Q: This site on the cell division protein SepF, from Acholeplasmataceae, mixes aromatic and aliphatic side chains with charged ones. How can a binder cover the greasy parts without stranding the charges?

The target sequence is: MARKGFKFTEYKDLTGKQKKKSRSLLTSYDRMKYYTVSYGTEAEIFDIANFVLSGRPVLANFNDIPSKEANQMLSFLAGVVYATEGEICQISDTLFLFARKEEYEDGSLYQYIQDTK

The starting minibinder is: SEEDEFIEEAKKLIEELKKAGKKFDVKVAVIPTKNKDGKPKYLIEIFAEDEDDEDEGARLILHGDEIKAKIALEKIIKLLEEAGIEYEDFSQ

This is the structural model for those sequences.
Amino acid sequence: MARKGFKFTEYKDLTGKQKKKSRSLLTSYDRMKYYTVSYGTEAEIFDIANFVLSGRPVLANFNDIPSKEANQMLSFLAGVVYATEGEICQISDTLFLFARKEEYEDGSLYQYIQDTK
Amino acid sequence: SEEDEFIEEAKKLIEELKKAGKKFDVKVAVIPTKNKDGKPKYLIEIFAEDEDDEDEGARLILHGDEIKAKIALEKIIKLLEEAGIEYEDFSQ
Repeated sequence: MARKGFKFTEYKDLTGKQKKKSRSLLTSYDRMKYYTVSYGTEAEIFDIANFVLSGRPVLANFNDIPSKEANQMLSFLAGVVYATEGEICQISDTLFLFARKEEYEDGSLYQYIQDTK
Repeated sequence: SEEDEFIEEAKKLIEELKKAGKKFDVKVAVIPTKNKDGKPKYLIEIFAEDEDDEDEGARLILHGDEIKAKIALEKIIKLLEEAGIEYEDFSQ
């Protein structure tokens, strides 16, 4: 059954009043960084890798670069993810999810992946 | 409807962002997915993150067909523009 509703992460009280409550409710999916790859550069590889290593899942969009360059970046990032015992999941033709093992433990990323199938 | 509820929640989020008076990384997206039968399916998302604190933010998601997703995205973009909130269309 396809999910009909929507997911909402309660927005943190911007006056600081609810900041800790919102943080304690965040899942790995809620913390996922959306990253557009624009040039296929080493700097962009490092940006993605650093987000992953800091504990943020990354949903990277490779639509704007040639597939050969995208595959080279994926090969490098596979090494980074492997070292963390994490996973790379292809969400669509140009969208890839990168995350460490630890970020899969609350189940939210697996649920997201299942929702895309 | 699910779409109407999604738009109402997006309005609330956008009002919160504007009231906060600080910068957020705001993205909107229609993410194509695939189902088991190969039919197109789409996730419509609005995502906001505090640039100074990665644990601060909100995400709203709706599933829909292509037409519903496109309409929802257009409505969200209009709301963001009317509120003067900078955003990136991640779908492109």

A: Each step tests that balance by editing the parent, the best binder so far. All structures and binding changes here are computed by a model, not measured.

Q: With tyrosine in place of His63 and tryptophan in place of Phe90, does the binder retain less affinity?

A: Yes, it is predicted to retain less. His63 rests against target Asp115, while Phe90, in a loop, nestles among target Tyr34, Tyr35, Leu59, Asn61 and Leu95. Tryptophan may be too bulky, but the variant has no reliable pose and neither edit is isolated.

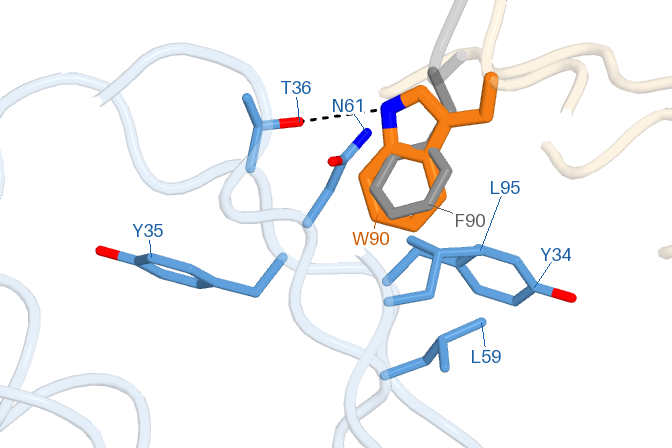
Tryptophan (orange) in place of Phe90 (gray), with target Tyr34, Asn61 and Leu95 (blue). In every panel, a dashed line is a polar contact in that particular model; the discussion ignores those that don't recur across predictions.

Q: Does aspartate in place of Asn35, with methionine in place of Phe90, outperform the parent?

A: No, it underperforms in the model. Asn35, on the first strand, only grazes target Lys117, so losing the well-packed ring is the likelier cause, though the new contacts are uncertain.

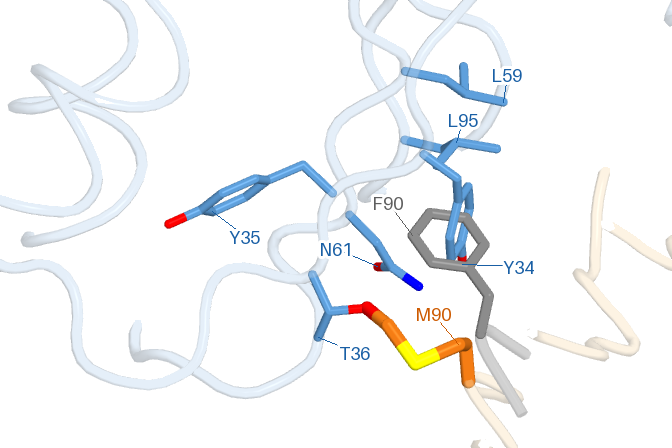
Methionine in place of Phe90, with target Tyr34, Leu59 and Asn61.

Q: How does methionine in place of Phe47 rate for affinity?

A: Negative, by prediction. This second-strand ring only brushes target Asp30, Met32 and Arg56, and the variant cannot be placed reliably, leaving the loss unexplained.

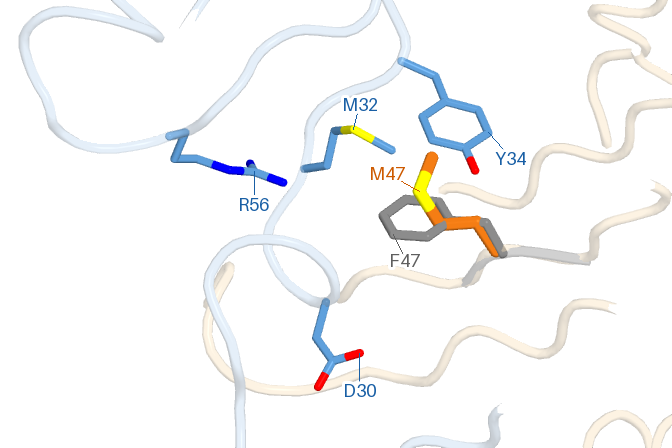
Methionine in place of Phe47, overlaid on the parent's pose, with target Asp30, Met32 and Arg56.

Q: Is methionine in place of Phe90, with asparagine in place of Gln92, favourable or unfavourable?

A: Unfavourable, as modelled, with no dependable pose. The terminal Gln92 has no steady partner, so suspicion again falls on losing Phe90's packing.

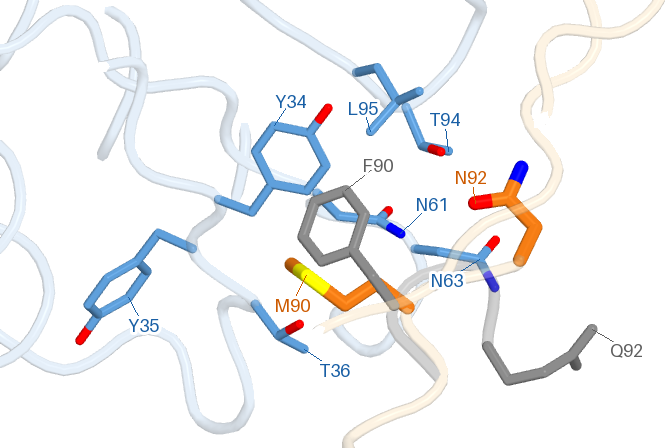
Methionine and asparagine in place of Phe90 and Gln92, overlaid on the parent's pose, with target Tyr34, Asn61 and Thr94.

Q: Does valine in place of Glu9, with tyrosine in place of Leu43, leave less affinity?

A: Yes, less is expected. Helical Glu9 makes no lasting contact, whereas second-strand Leu43 lies against target Tyr112. Another ring might crowd that spot, but no trustworthy pose confirms it.

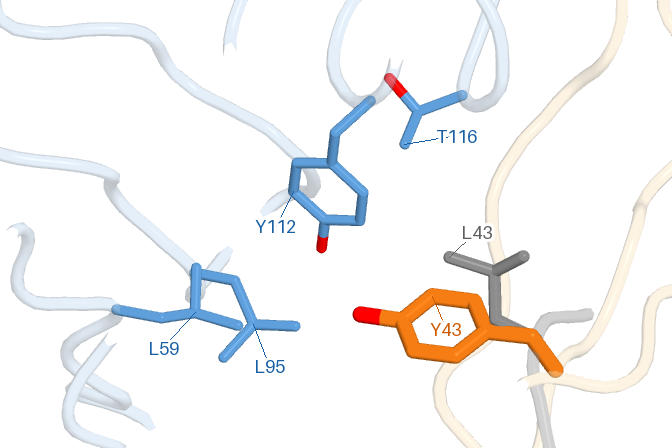
Tyrosine in place of Leu43, overlaid on the parent's pose, with target Tyr112 and Thr116.

Q: Does arginine in place of Glu16 outperform the parent?

A: No, it is predicted to underperform. Glu16, on the helix, just skims target Leu14. The variant's placement is uncertain, and the contacts do not explain why reversing this charge hurts.

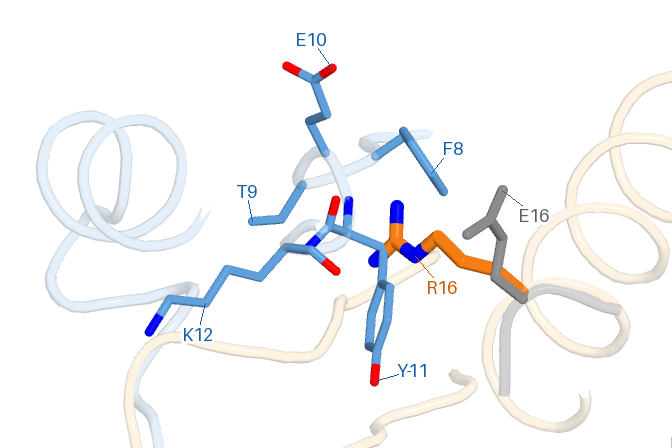
Arginine in place of Glu16, overlaid on the parent's pose, with target Glu10, Tyr11 and Lys12.

Q: How do leucine in place of Ala29, leucine in place of Ile46 and methionine in place of Phe47 rate together?

A: Positive in the model, making this the parent. Leu29 and Met47, on the first and second strands, both pack against target Tyr34, while residue 46 stays out of contact. Binder Ile31 gains target Ile91 and Thr116, and binder Glu45 hydrogen-bonds to target Tyr112, which binder Leu43 leaves. Met47 loses alone, so any benefit from it probably depends on its companions.

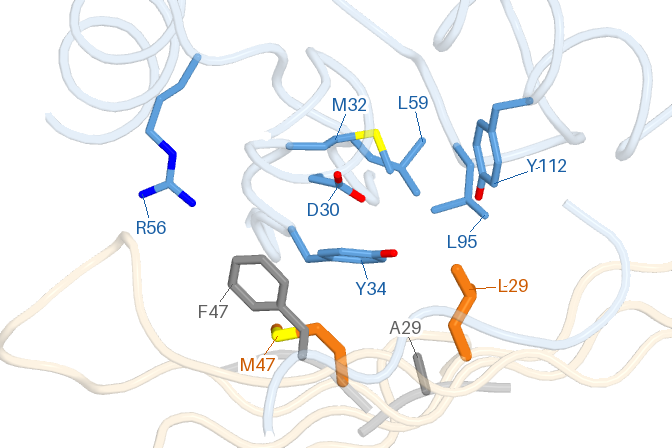
Leucine and methionine in place of Ala29 and Phe47, with target Tyr34 and Leu95.

Q: Is histidine in place of Ile31 favourable or unfavourable?

A: Strongly unfavourable, by prediction, and the pose becomes uncertain. First-strand Ile31 sits against target Ile91, Leu95 and Thr116, a largely greasy patch that probably suits a polar ring poorly.

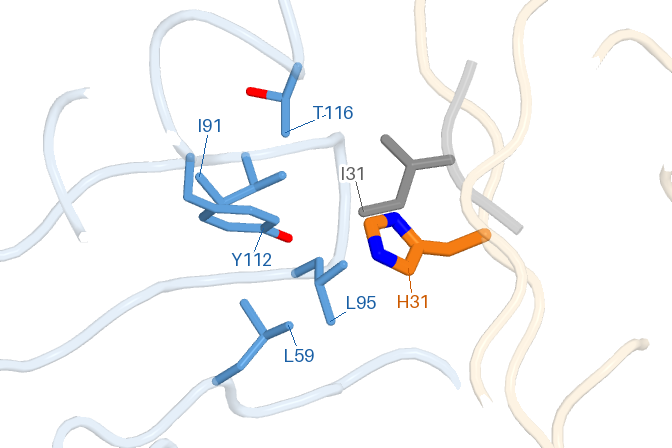
Histidine in place of Ile31, with target Ile91, Leu95 and Thr116.

Q: With phenylalanine in place of Ile61, is less affinity retained?

A: No, computed affinity is about the same, so the parent stays. Third-strand Ile61 packs against target Tyr29 and pairs backbones with target Arg3. Phenylalanine makes only glancing contacts, perhaps offset by a new hydrogen bond from binder His63 to target Asp115's backbone.

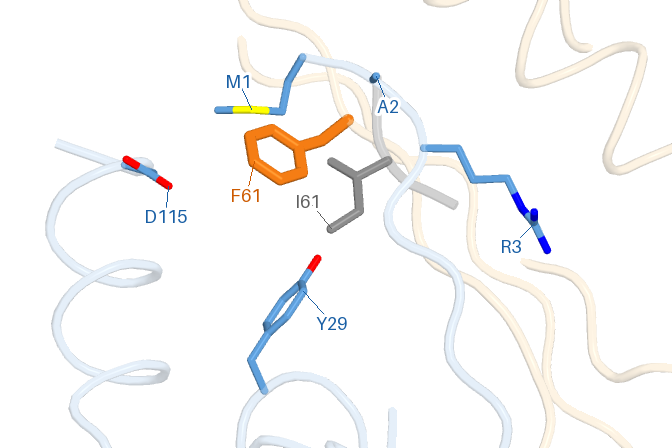
Phenylalanine in place of Ile61, with target Arg3, Tyr29 and Asp115.

Q: Do isoleucine in place of Leu13, histidine in place of Leu29 and arginine in place of Glu45 together outperform the parent?

A: No, predicted binding is far worse, without a reliable pose. In the parent, Leu13 contacts target Phe8, Leu29 covers target Tyr34, and Glu45 hydrogen-bonds to target Tyr29, Tyr34 and Tyr112. Arginine cannot accept those bonds, a plausible cause, though the edits are not separated.

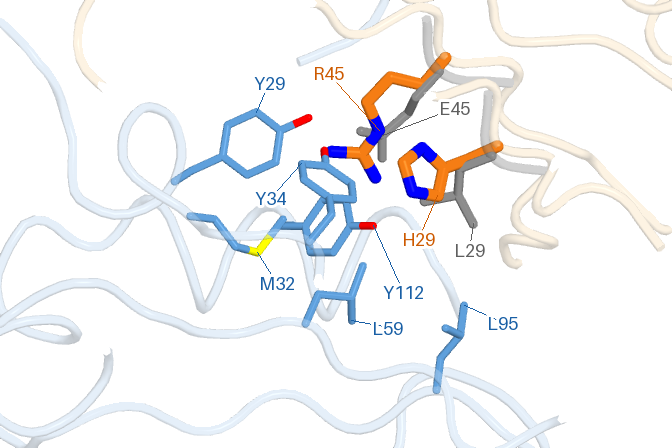
Arginine and histidine in place of Glu45 and Leu29, overlaid on the parent's pose, with target Tyr29, Tyr34 and Tyr112.

Q: Is arginine in place of Leu43 positive, negative or null?

A: Strongly positive, as computed, and it joins the parent. Where leucine leans on target Asp115, arginine lies against target Tyr112 and hydrogen-bonds to target Tyr29, which loses its bond to binder Glu45. A long chain with a donor tip apparently suits these tyrosines, despite the like charge of nearby target Arg3.

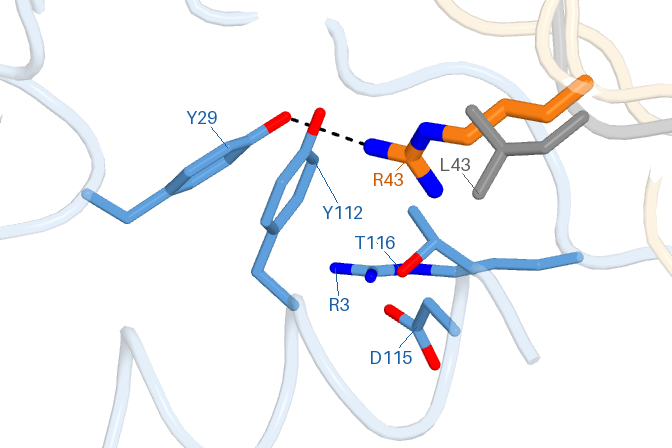
Arginine in place of Leu43, with target Arg3, Tyr29 and Tyr112.

Q: Is leucine in place of Glu54 favourable or unfavourable?

A: Neither; it looks neutral in the model and is not kept. This loop position gives up its salt bridge to target Arg56 but packs against that residue and target Arg31. New hydrogen bonds from binder Arg59 to the target backbone may also compensate.

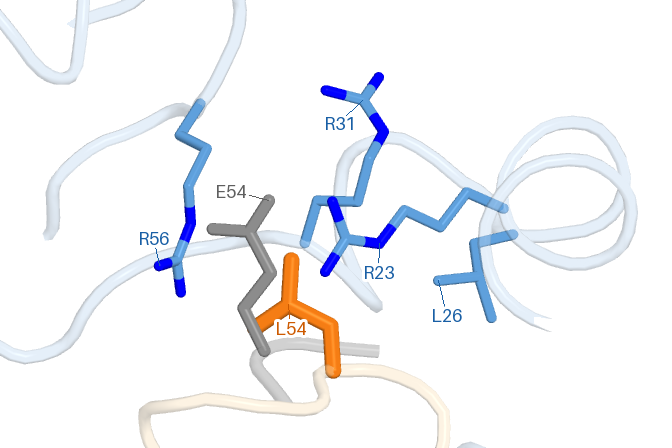
Leucine in place of Glu54, with the parent overlaid on the new pose, beside target Arg31 and Arg56.

Q: With tyrosine in place of Pro32 and alanine in place of both Arg43 and Glu56, is less affinity retained?

A: Yes, far less is predicted, and the placement is unresolved. Pro32 and Glu56 hardly reach the target, so stripping Arg43 of its tyrosine contacts seems the likeliest cause, although replacing proline could also alter the first strand.

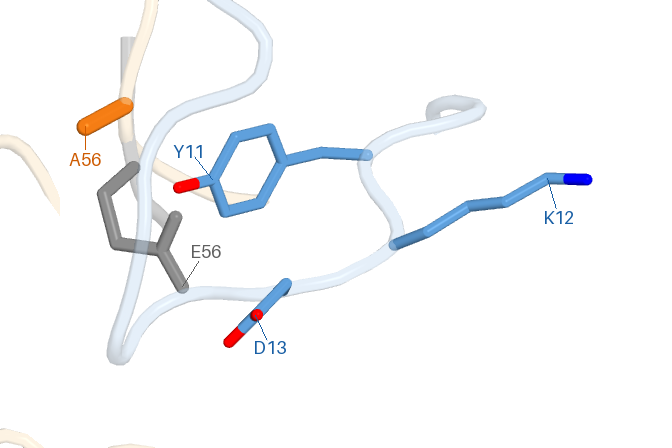
Alanine in place of Glu56, with target Lys12 and Asp13.

Q: Does aspartate in place of Asn35, with asparagine in place of Glu56, outperform the parent?

A: Yes, it outperforms in the model, and both edits carry forward. Glu56 grazes target Lys12 and Asp13, but neither new residue holds a steady contact. The pose shifts, and direct contacts do not explain the gain.

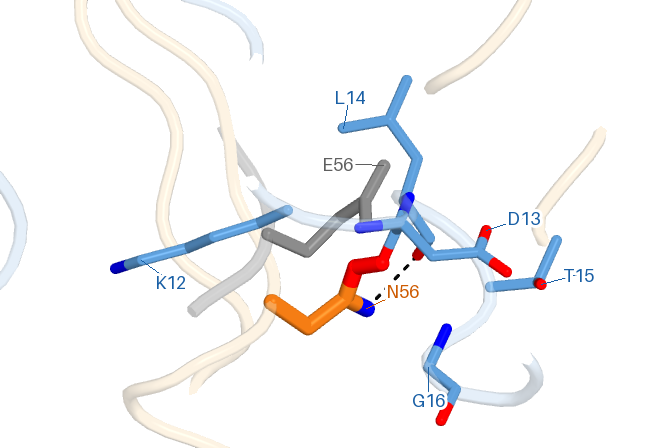
Asparagine in place of Glu56, with target Lys12 and Asp13.

Q: How does asparagine in place of Asp55 rate?

A: Null, by prediction, so the parent stands. This loop residue keeps target Leu26 but loses its salt bridge to target Arg23. That bridge may be worth little, or binder Asn56's new contact with target Lys12 may compensate.

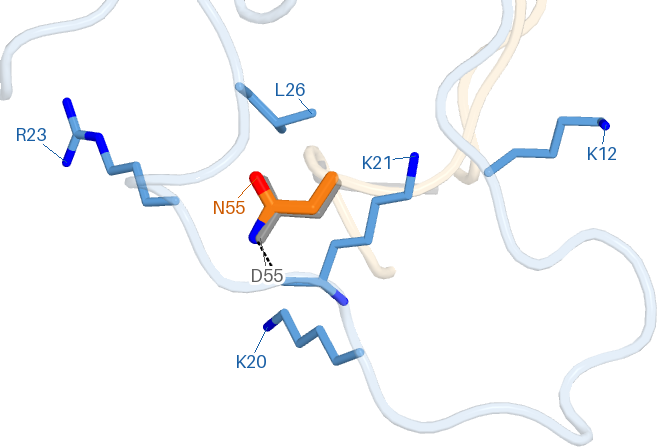
Asparagine in place of Asp55, with target Arg23 and Leu26.

Q: Is alanine in place of Ile31 favourable or unfavourable?

A: Strongly unfavourable, as computed. Packing against target Ile91, Leu95 and Thr116 disappears, the binder shifts, and its Lys34 loses a backbone hydrogen bond to target Lys117. Together with the histidine result, this suggests a need for nonpolar bulk.

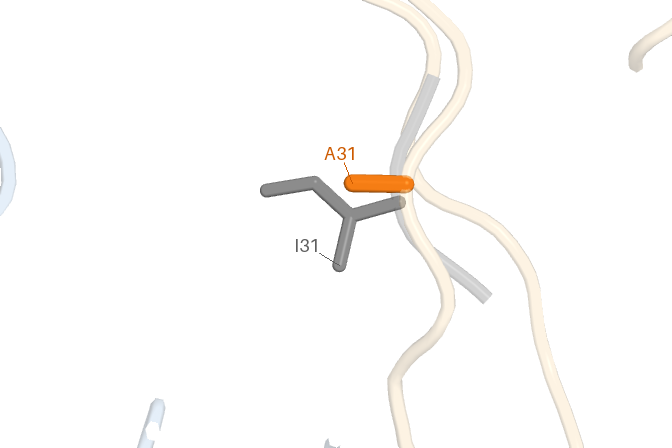
Alanine in place of Ile31, with the parent overlaid on the new pose.

Q: Does phenylalanine in place of Lys27, with methionine in place of Phe90, leave less affinity?

A: No, the variant is predicted to hold more and becomes the parent. First-strand Phe27 meets target Tyr34 as lysine does, now with an aromatic ring. Met90 keeps only target Tyr34 and Asn61, but the pose shifts: binder Gln92 reaches target Asn61 and Ser92, and binder Glu49 forms a salt bridge with target Lys33. Both earlier Met90 variants lose, so Phe27 or the intervening edits may make the difference.

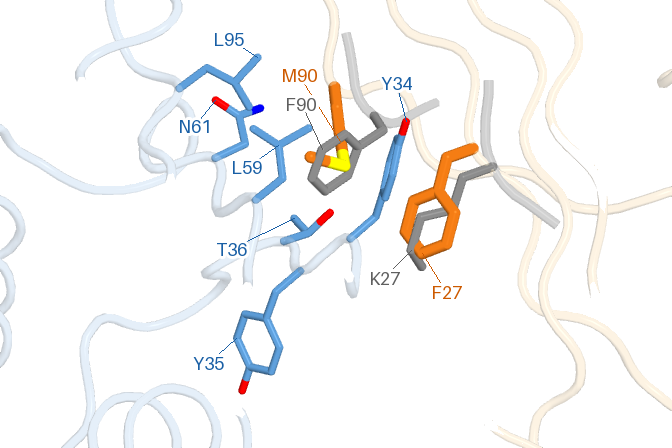
Phenylalanine and methionine in place of Lys27 and Phe90, with target Tyr34 and Asn61.

Q: Does lysine in place of Glu49, with arginine in place of Glu88, outperform the parent?

A: No, it underperforms in the model and is dropped. Second-strand Glu49 forms salt bridges with target Lys33 and Arg56, whereas lysine brings a like charge near the latter. Loop residue 88 also loses its hydrogen bond to target Thr36. Either reversal could be responsible.

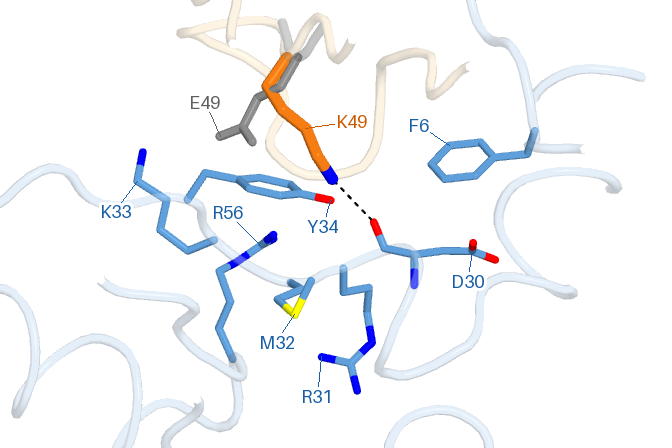
Lysine in place of Glu49, with target Asp30, Lys33 and Arg56.

Q: Which design comes out best overall?

A: The current parent, predicted to bind far better than the start, with a confident interface. It carries Phe27, Leu29, Asp35, Arg43, Leu46, Met47, Asn56 and Met90.

Its sequence is: SEEDEFIEEAKKLIEELKKAGKKFDVFVLVIPTKDKDGKPKYRIELMAEDEDDEDNGARLILHGDEIKAKIALEKIIKLLEEAGIEYEDMSQ

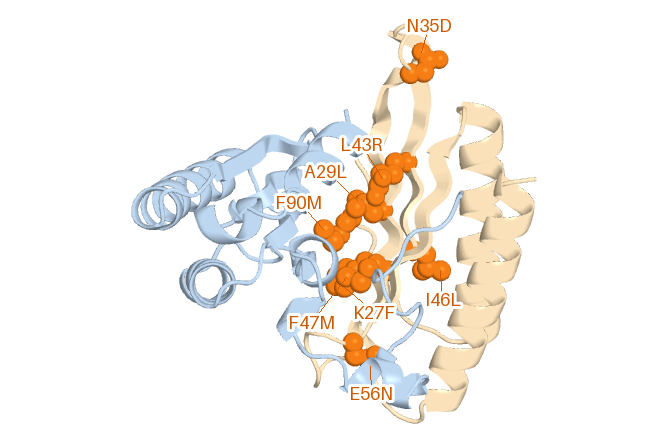
The final complex, with the target pale blue, the binder pale orange and changed side chains as orange spheres.

Q: What does this target want from a binder?

A: The predictions favour a sheet with a nonpolar face: isoleucine at 31 and leucine at 29 against target Leu95, and phenylalanine at 27 and methionine at 47 against target Tyr34, though those last three gain only in combinations. Alongside, they favour binder Arg43 and Glu45 hydrogen-bonding to the target's tyrosines, and probably an acid at 49 facing target Lys33 and Arg56.

Binder positions 54, 55 and 61 tolerate the replacements tried, while the choice at 90 appears to depend on context. The predictions argue against small or polar residues at 31 and, less directly, against shortening Arg43 or putting positive charge at 45 or 49.